Client: The site on this Activator of HSP90 ATPase 1 family protein from Chlorobium is mostly leucines, phenylalanines and methionines, with a few charges among them. How can a small helical binder cover such an oily surface?

Target sequence: MGNVRTEIAISARSADVWRVLFDTAVYPLWNPLVTAVRGLPEEGRTIRIRLKVKSLPPLWVPVVVETLRPAERLCWTFTLPFGLFRAEHCFSLHKEPDGGTRFVNDERFSGLLGEFAGIMMNRLFRGDYEGMDRALARRVGDAV

Starting minibinder: DEDEELDEVLEFLKTLIKYFKKGGKELLAEIDKDDNPDVPKEAKKKKKKRIETAIKILDLLEKNIGDLLKDPSAFERFISEFEKEIEELAKELN

Structure prediction before any mutation:
Amino acid sequence: MGNVRTEIAISARSADVWRVLFDTAVYPLWNPLVTAVRGLPEEGRTIRIRLKVKSLPPLWVPVVVETLRPAERLCWTFTLPFGLFRAEHCFSLHKEPDGGTRFVNDERFSGLLGEFAGIMMNRLFRGDYEGMDRALARRVGDAV
Amino acid sequence: DEDEELDEVLEFLKTLIKYFKKGGKELLAEIDKDDNPDVPKEAKKKKKKRIETAIKILDLLEKNIGDLLKDPSAFERFISEFEKEIEELAKELN
Repeated sequence: MGNVRTEIAISARSADVWRVLFDTAVYPLWNPLVTAVRGLPEEGRTIRIRLKVKSLPPLWVPVVVETLRPAERLCWTFTLPFGLFRAEHCFSLHKEPDGGTRFVNDERFSGLLGEFAGIMMNRLFRGDYEGMDRALARRVGDAV
Repeated sequence: DEDEELDEVLEFLKTLIKYFKKGGKELLAEIDKDDNPDVPKEAKKKKKKRIETAIKILDLLEKNIGDLLKDPSAFERFISEFEKEIEELAKELN
């Protein structure tokens, strides 16, 4: 199993970070990685996300919302049939002792090419994940 | 609807496969150019073989992915036809 994992410290409470993260309708205004979302996130529901990485054209991807825990965690998955490939993208909020939030942006790849996907995603697109982290922190800061 | 969703998935996968193949080939070239004497030759060879096998599987998926997504029996035919390559990849990734 491979993964891409990035983190950032945000000087805001996890509830305040969550309000920005969960408001997927406004992603087009701030999120450089997930530039749009169609459908309201609910556990078990298929939604569509628009992904933009580097100079590639933006692409729509259907995903299933696997986890929705307010102020804690939002995960969605892309899955190919028969266990051939699975990508689970999770956004996690961890409360810090100083009242801030550690935001973790983690995508895990499993199946036939899961390890190779992890290597390629880190090599090619890690900066785009970090770009989302910084954009979230800025958006939360502007809202305060 | 269902046909539009399949077209979106197909476009996404073909784009991803294209860039993963390109990234894999670039990584192979970097490994060939790396003359670090601290890396054992056998470890370098094993790493290259794993990447080459992944690129080979990506080639096979690129040629078959449309059928795999549109025809449920096509997956069984793909596994059967390319069983050797898939088994070799599983061994090398472990």

Consultant: Nonpolar side chains must match its shape while the binder's three helices still fit together. All structures and effects here come from comparing computer predictions, and none is measured.

Client: What do Y19->I and G24->V do to the binder?

Consultant: Computed binding drops steeply. In the first helix, Y19 rests on target L56 and G24 grazes target F116 and M120. The mutant has no reliable pose, so crowding by valine is only a guess.

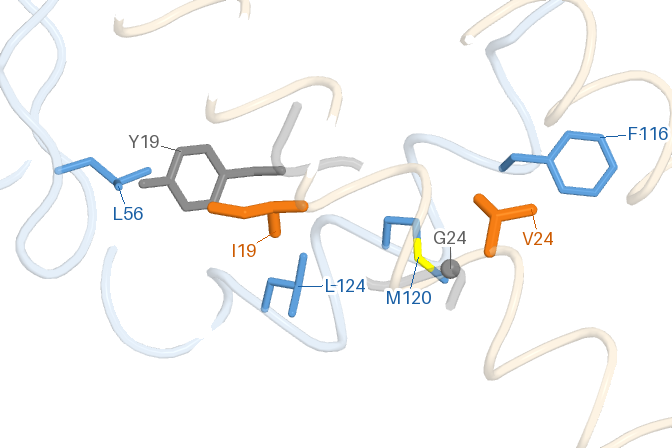
Y19->I and G24->V by target L56, F116, M120 and L124, with old side chains gray, new ones orange and target residues blue. Here and below, any dashes link polar atoms that lie close in one sampled model; the text follows the consensus of the predictions, so the two can differ.

Client: And L58->F with P72->E?

Consultant: This is a much poorer predicted binder. Phenylalanine keeps the leucine's partners, target L113 and F116, and E72 meets target F82. Elsewhere, binder R50 loses its salt bridge to target E115 and the first helix loses some packing, suggesting a shifted fit.

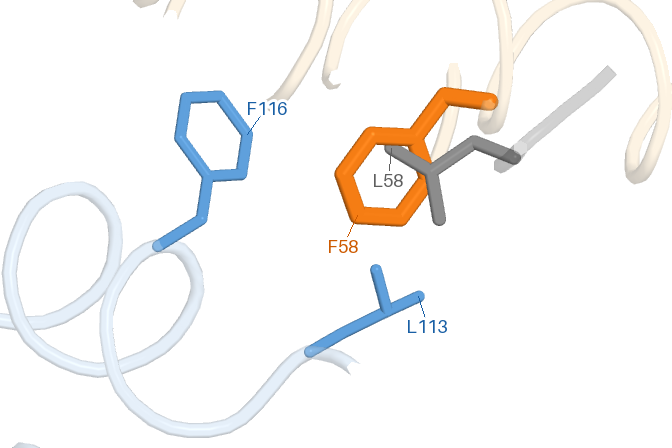
L58->F beside target L113 and F116.

Client: What about F12->A with P72->L?

Consultant: Predicted binding is greatly reduced. Binder F12 spans target L51, L59, V61 and F78, whereas alanine reaches only L59, probably leaving a hollow against these strands. L72 has no stable target contact, and losing the proline may also matter.

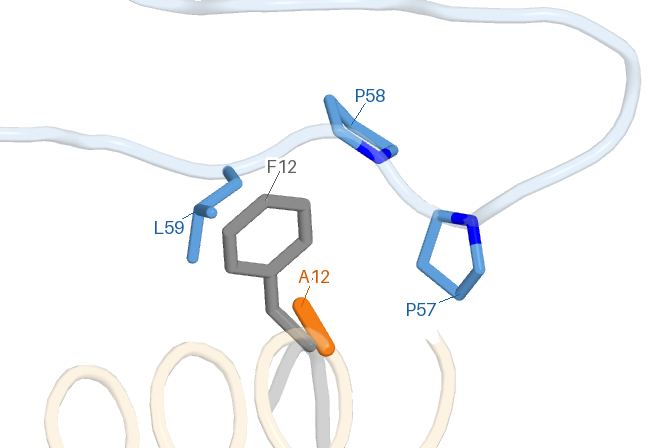
F12->A near target P57, P58 and L59, with the old binder overlaid on the new pose.

Client: How do D1->S and E5->I fare?

Consultant: Computed binding goes up. Binder position 1 stays clear of the target, while position 5 lies against target P62 before and after. Isoleucine plausibly suits that nonpolar ring better than glutamate, though neither replacement appears alone. Both enter the best design so far.

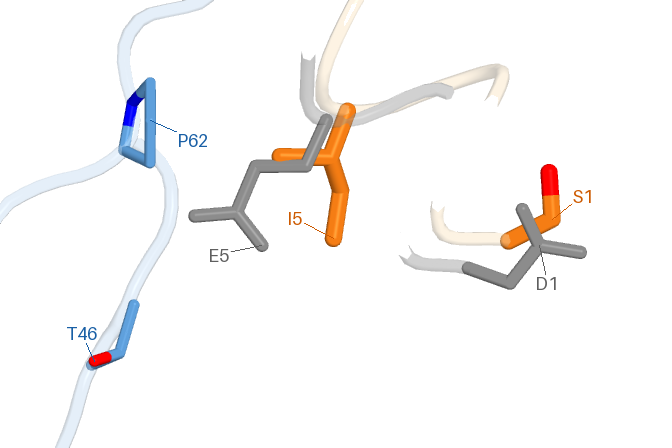
E5->I and D1->S, with target T46 and P62.

Client: Building on that, F12->Y and F78->R in the binder?

Consultant: Predicted binding is essentially unchanged, so neither is kept. Tyrosine covers target L59, V61 and F78 as phenylalanine does, suggesting either ring serves. Binder F78 only brushes target L84, and arginine finds no lasting partner.

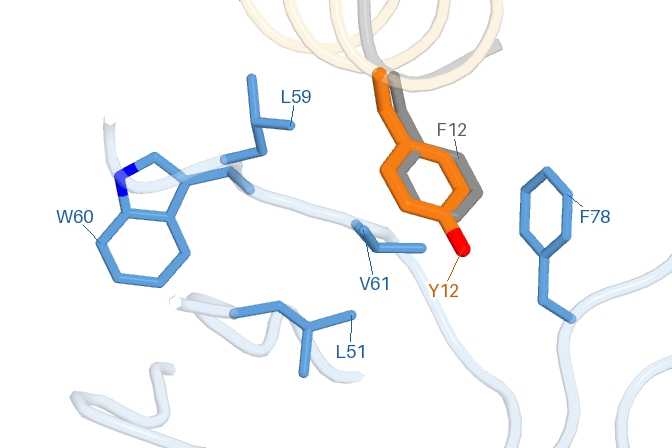
F12->Y among target L51, L59, W60, V61 and F78.

Client: G23->E with E30->V?

Consultant: That makes a poorer predicted binder. Binder G23 skims target M120 and R123, and glutamate instead presses on L124, a poor chemical match for a charge. V30 gives up the salt bridge to target R123. Either could contribute.

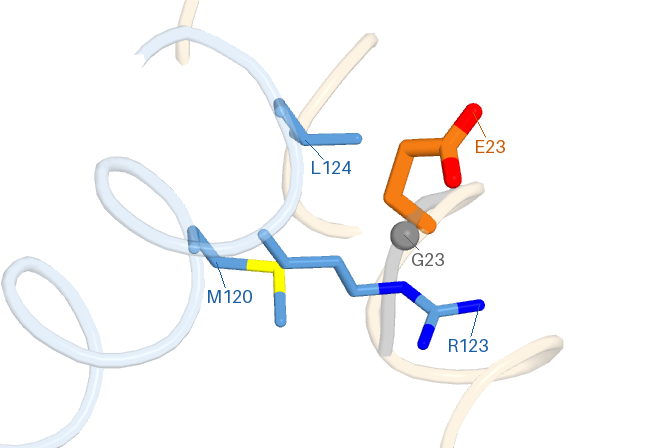
G23->E near target M120, R123 and L124.

Client: Suppose the binder takes E30->W and F82->W.

Consultant: Computed binding goes far down. The bridge to target R123 disappears, and neither tryptophan settles on the target. Binder F82 has no stable target contact either, so extra bulk there might disturb the binder's own packing.

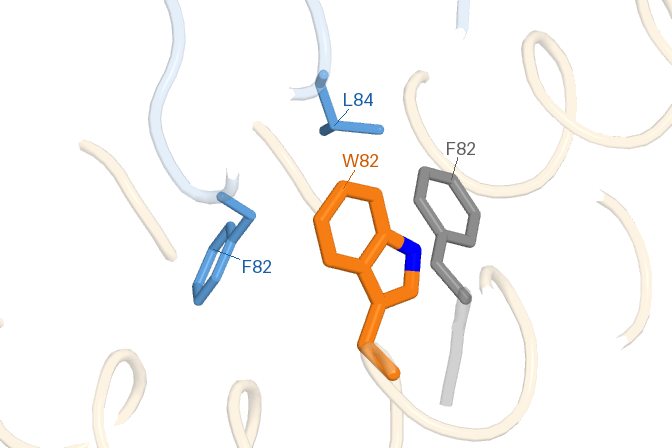
F82->W near target F82 and L84, with the old binder overlaid on the new pose.

Client: What of A54->L with binder F82->L?

Consultant: Predicted binding is reduced. In the second helix, L54 touches target F116 just as alanine does. L82 gains target L112, but binder I57 loses target L113. The branched leucine at 54 may fit awkwardly, though the pairing leaves that open.

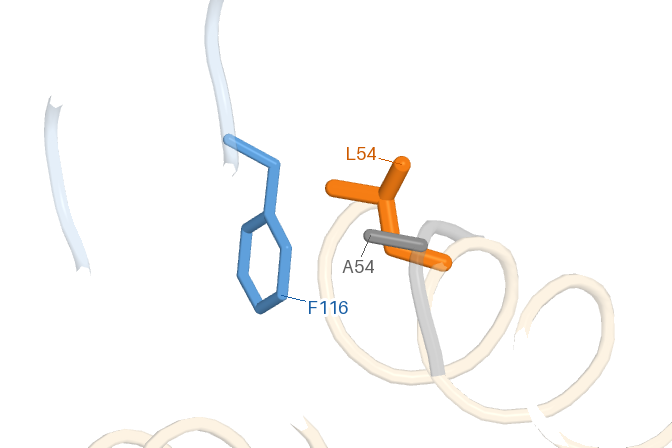
A54->L beside target F116.

Client: And G24->S with E26->K?

Consultant: The mutant is a far poorer predicted binder. Serine still grazes target F116 and M120, while lysine loses the glutamate's faint contact with target R123, whose charge it shares. The bridge from binder R50 also breaks. Both mutants replacing G24 suffer badly, hinting that there is no room for a side chain.

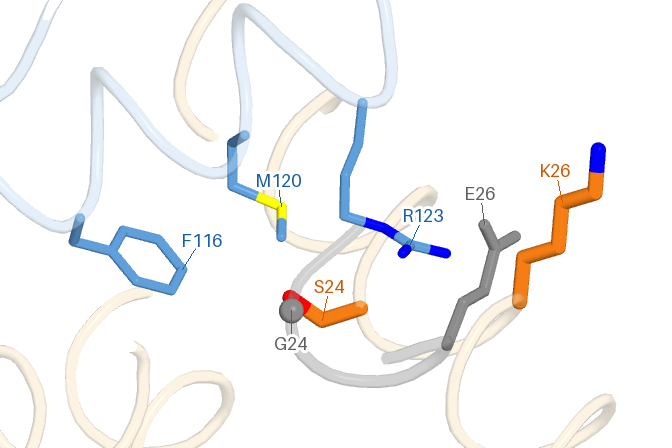
G24->S and E26->K near target F116, M120 and R123.

Client: What happens with Y19->A and R50->Y?

Consultant: Predicted binding is improved, and both join the best design so far. Y50 trades the salt bridge with target E115 for packing on F116 and a hydrogen bond to its backbone. A19 still touches target L56, and binder T15 now reaches L56 and P57. Tyrosine's ring and hydroxyl seem well suited here, but the smaller residue at 19 may also help.

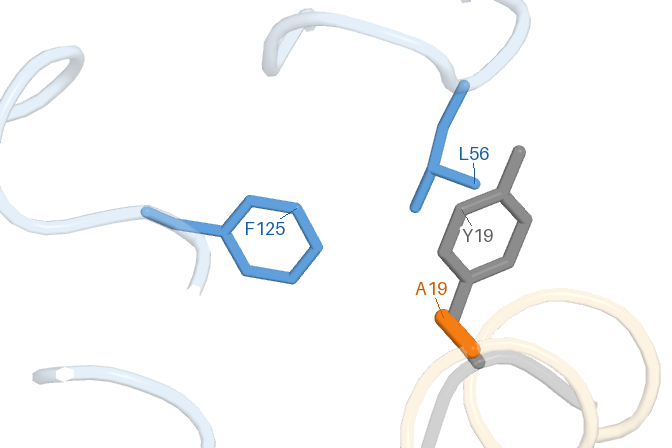
Y19->A with target L56 and F125.

Client: From there, E11->S and L16->Y?

Consultant: Computed binding holds about level, and neither is retained. Binder L16 hardly reaches target F125, whereas tyrosine contacts L56, L59, M121 and F125. Serine loses most of E11's contact with target L59. The effects may cancel, or both may be small.

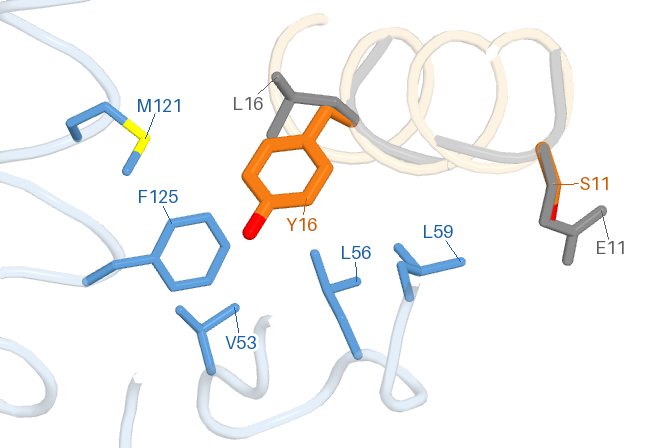
L16->Y and E11->S with target V53, L56, L59, M121 and F125.

Client: How about L13->V with I65->V?

Consultant: There is no clear change in predicted binding, so both are set aside. The shorter V13 still reaches target F78 and L80, and binder position 65 is off the interface either way.

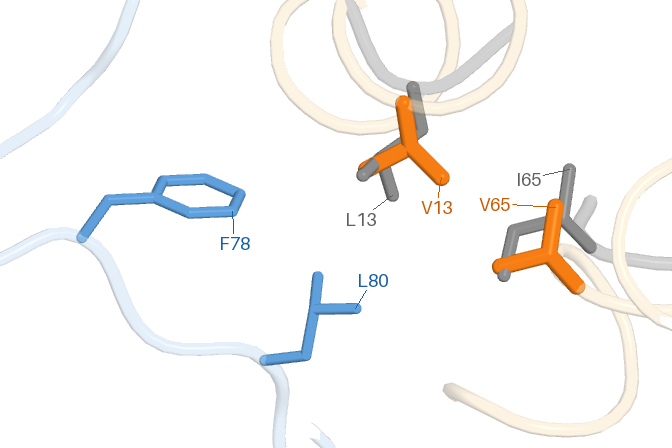
L13->V and I65->V, with target F78 and L80.

Client: L10->A with A54->M?

Consultant: This is a better predicted binder and becomes the best design so far. Binder position 10 makes no stable target contact before or after. M54 extends alanine's contact with target F116 to L113, while binder I51, L61 and E76 gain packing too. Flexible, unbranched methionine may fit where leucine does not, although the two come with different companion replacements.

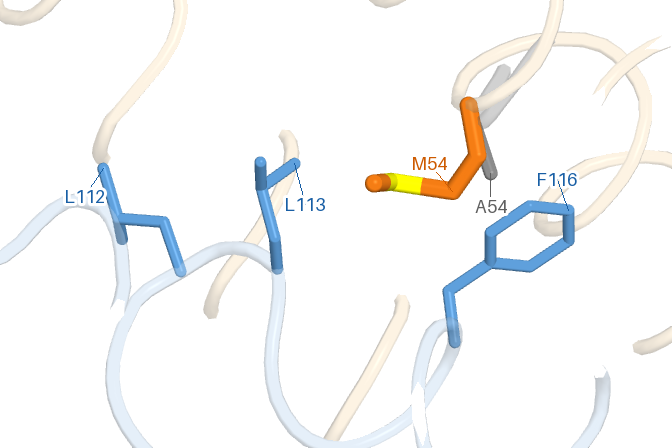
A54->M beside target L112, L113 and F116.

Client: On that background, L13->V with E26->D?

Consultant: Predicted binding stays about the same, and neither carries forward. Valine keeps target L80 but this time loses F78. Aspartate preserves the negative charge and the glancing contact with target R123.

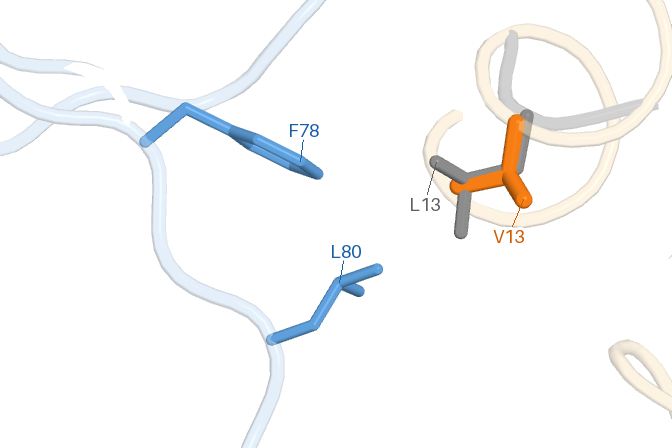
L13->V by target F78 and L80.

Client: What do G23->Y and F75->M do?

Consultant: Computed binding goes down. Y23, like the earlier glutamate, leans on target L124, so a large side chain there may obstruct the fit. In the third helix, M75 keeps target F82 and L84 but loses the phenylalanine's contact with P81, another possible cost.

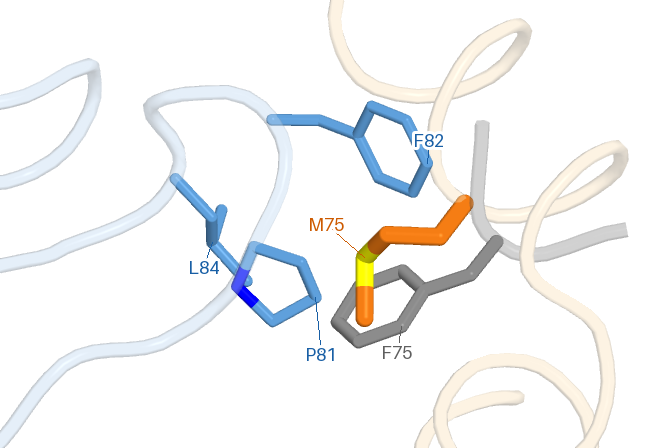
F75->M against target P81, F82 and L84.

Client: And E26->D with D67->A?

Consultant: Predicted binding is effectively unchanged, so neither is adopted. Binder position 26 still only skims target R123, and neither residue at 67 engages the target.

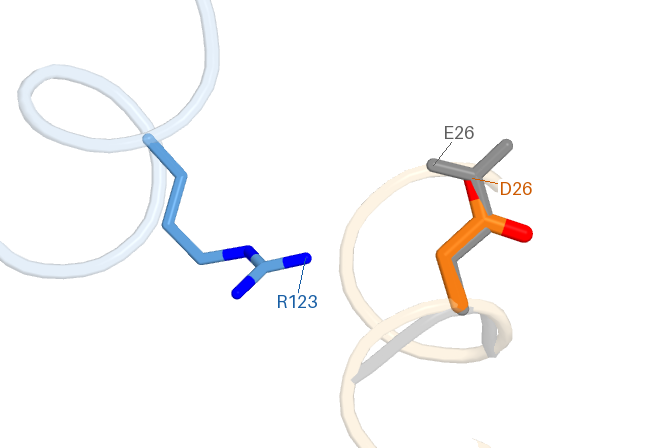
E26->D near target R123.

Client: N64->A with I79->V?

Consultant: Computed binding hardly moves, and the best design so far stands. Binder position 64 lies off the interface, while valine retains isoleucine's packing on target F82 and L84, apparently without needing the extra carbon.

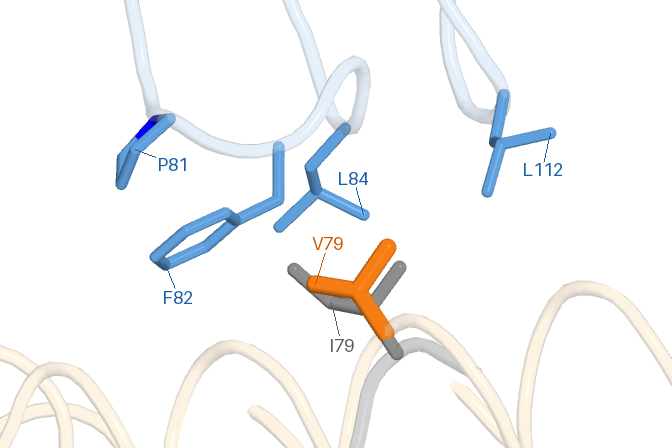
I79->V with target P81, F82, L84 and L112.

Client: What about L27->M with E30->A?

Consultant: The mutant is a comparable predicted binder and is not kept. M27 adds target I119 and M120 to the leucine's contact with R123, while A30 drops the salt bridge. Either that bridge is dispensable or the new packing compensates, so its loss need not explain the earlier mutants at 30.

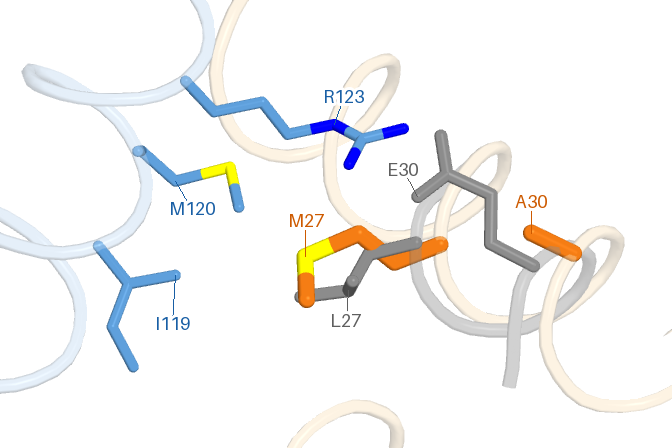
L27->M and E30->A by target I119, M120 and R123.

Client: And E26->D with I79->P?

Consultant: Predicted binding is reduced. D26 again just grazes target R123, but proline loses the packing on target F82 and L84, and binder F75 loses L84 too. Since E26->D appears in two neutral mutants, the likely cause is proline, which lacks the backbone hydrogen a helix needs.

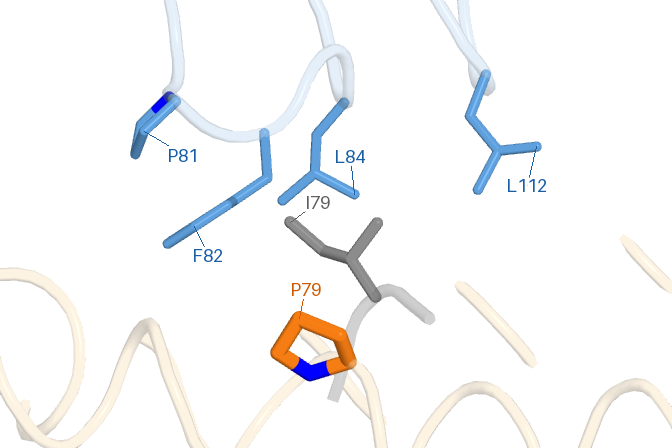
I79->P with target P81, F82, L84 and L112.

Client: Which design comes out best overall?

Consultant: The one carrying D1->S, E5->I, L10->A, Y19->A, R50->Y and A54->M. It is a far better predicted binder than the start, with a confidently modelled interface.

Final sequence: SEDEILDEVAEFLKTLIKAFKKGGKELLAEIDKDDNPDVPKEAKKKKKKYIETMIKILDLLEKNIGDLLKDPSAFERFISEFEKEIEELAKELN

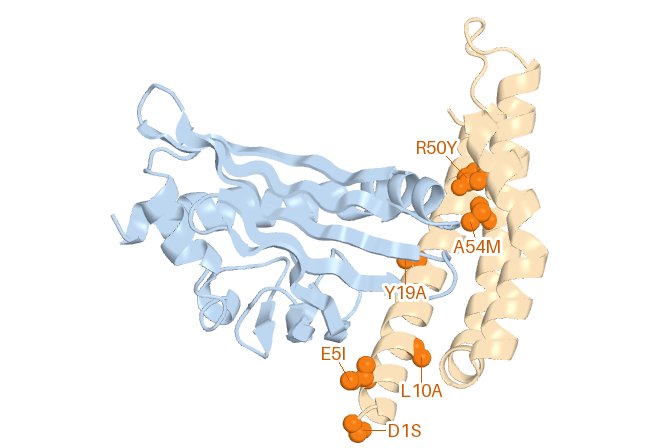
The final complex, with the target pale blue, the binder pale orange and side chains that differ from the start as orange spheres.

Client: So what does this target want from a binder?

Consultant: The predictions favor broad nonpolar coverage. On the first helix, that means an aromatic ring at 12 against the target's strands, flanked by aliphatic residues at 9 and 13, and F20 against target M120 and M121. Isoleucine at 5 and alanine at 19 belong to favored pairs. On the second helix, Y50, I51, M54 and L58 gather around target F116, with tyrosine also bonding to its backbone. On the third, F75 and isoleucine or valine at 79 cover target F82 and L84.

Charge looks less decisive: binder E8 and E30 pair with target R48 and R123, but the bridges from 30 and 50 can each be lost in mutants with equal or improved computed binding. The predictions argue against proline at 79 and, more tentatively because replacements come in pairs, against replacing the binder's G23, G24, P72 or F82, cutting F12 to alanine, or enlarging L58.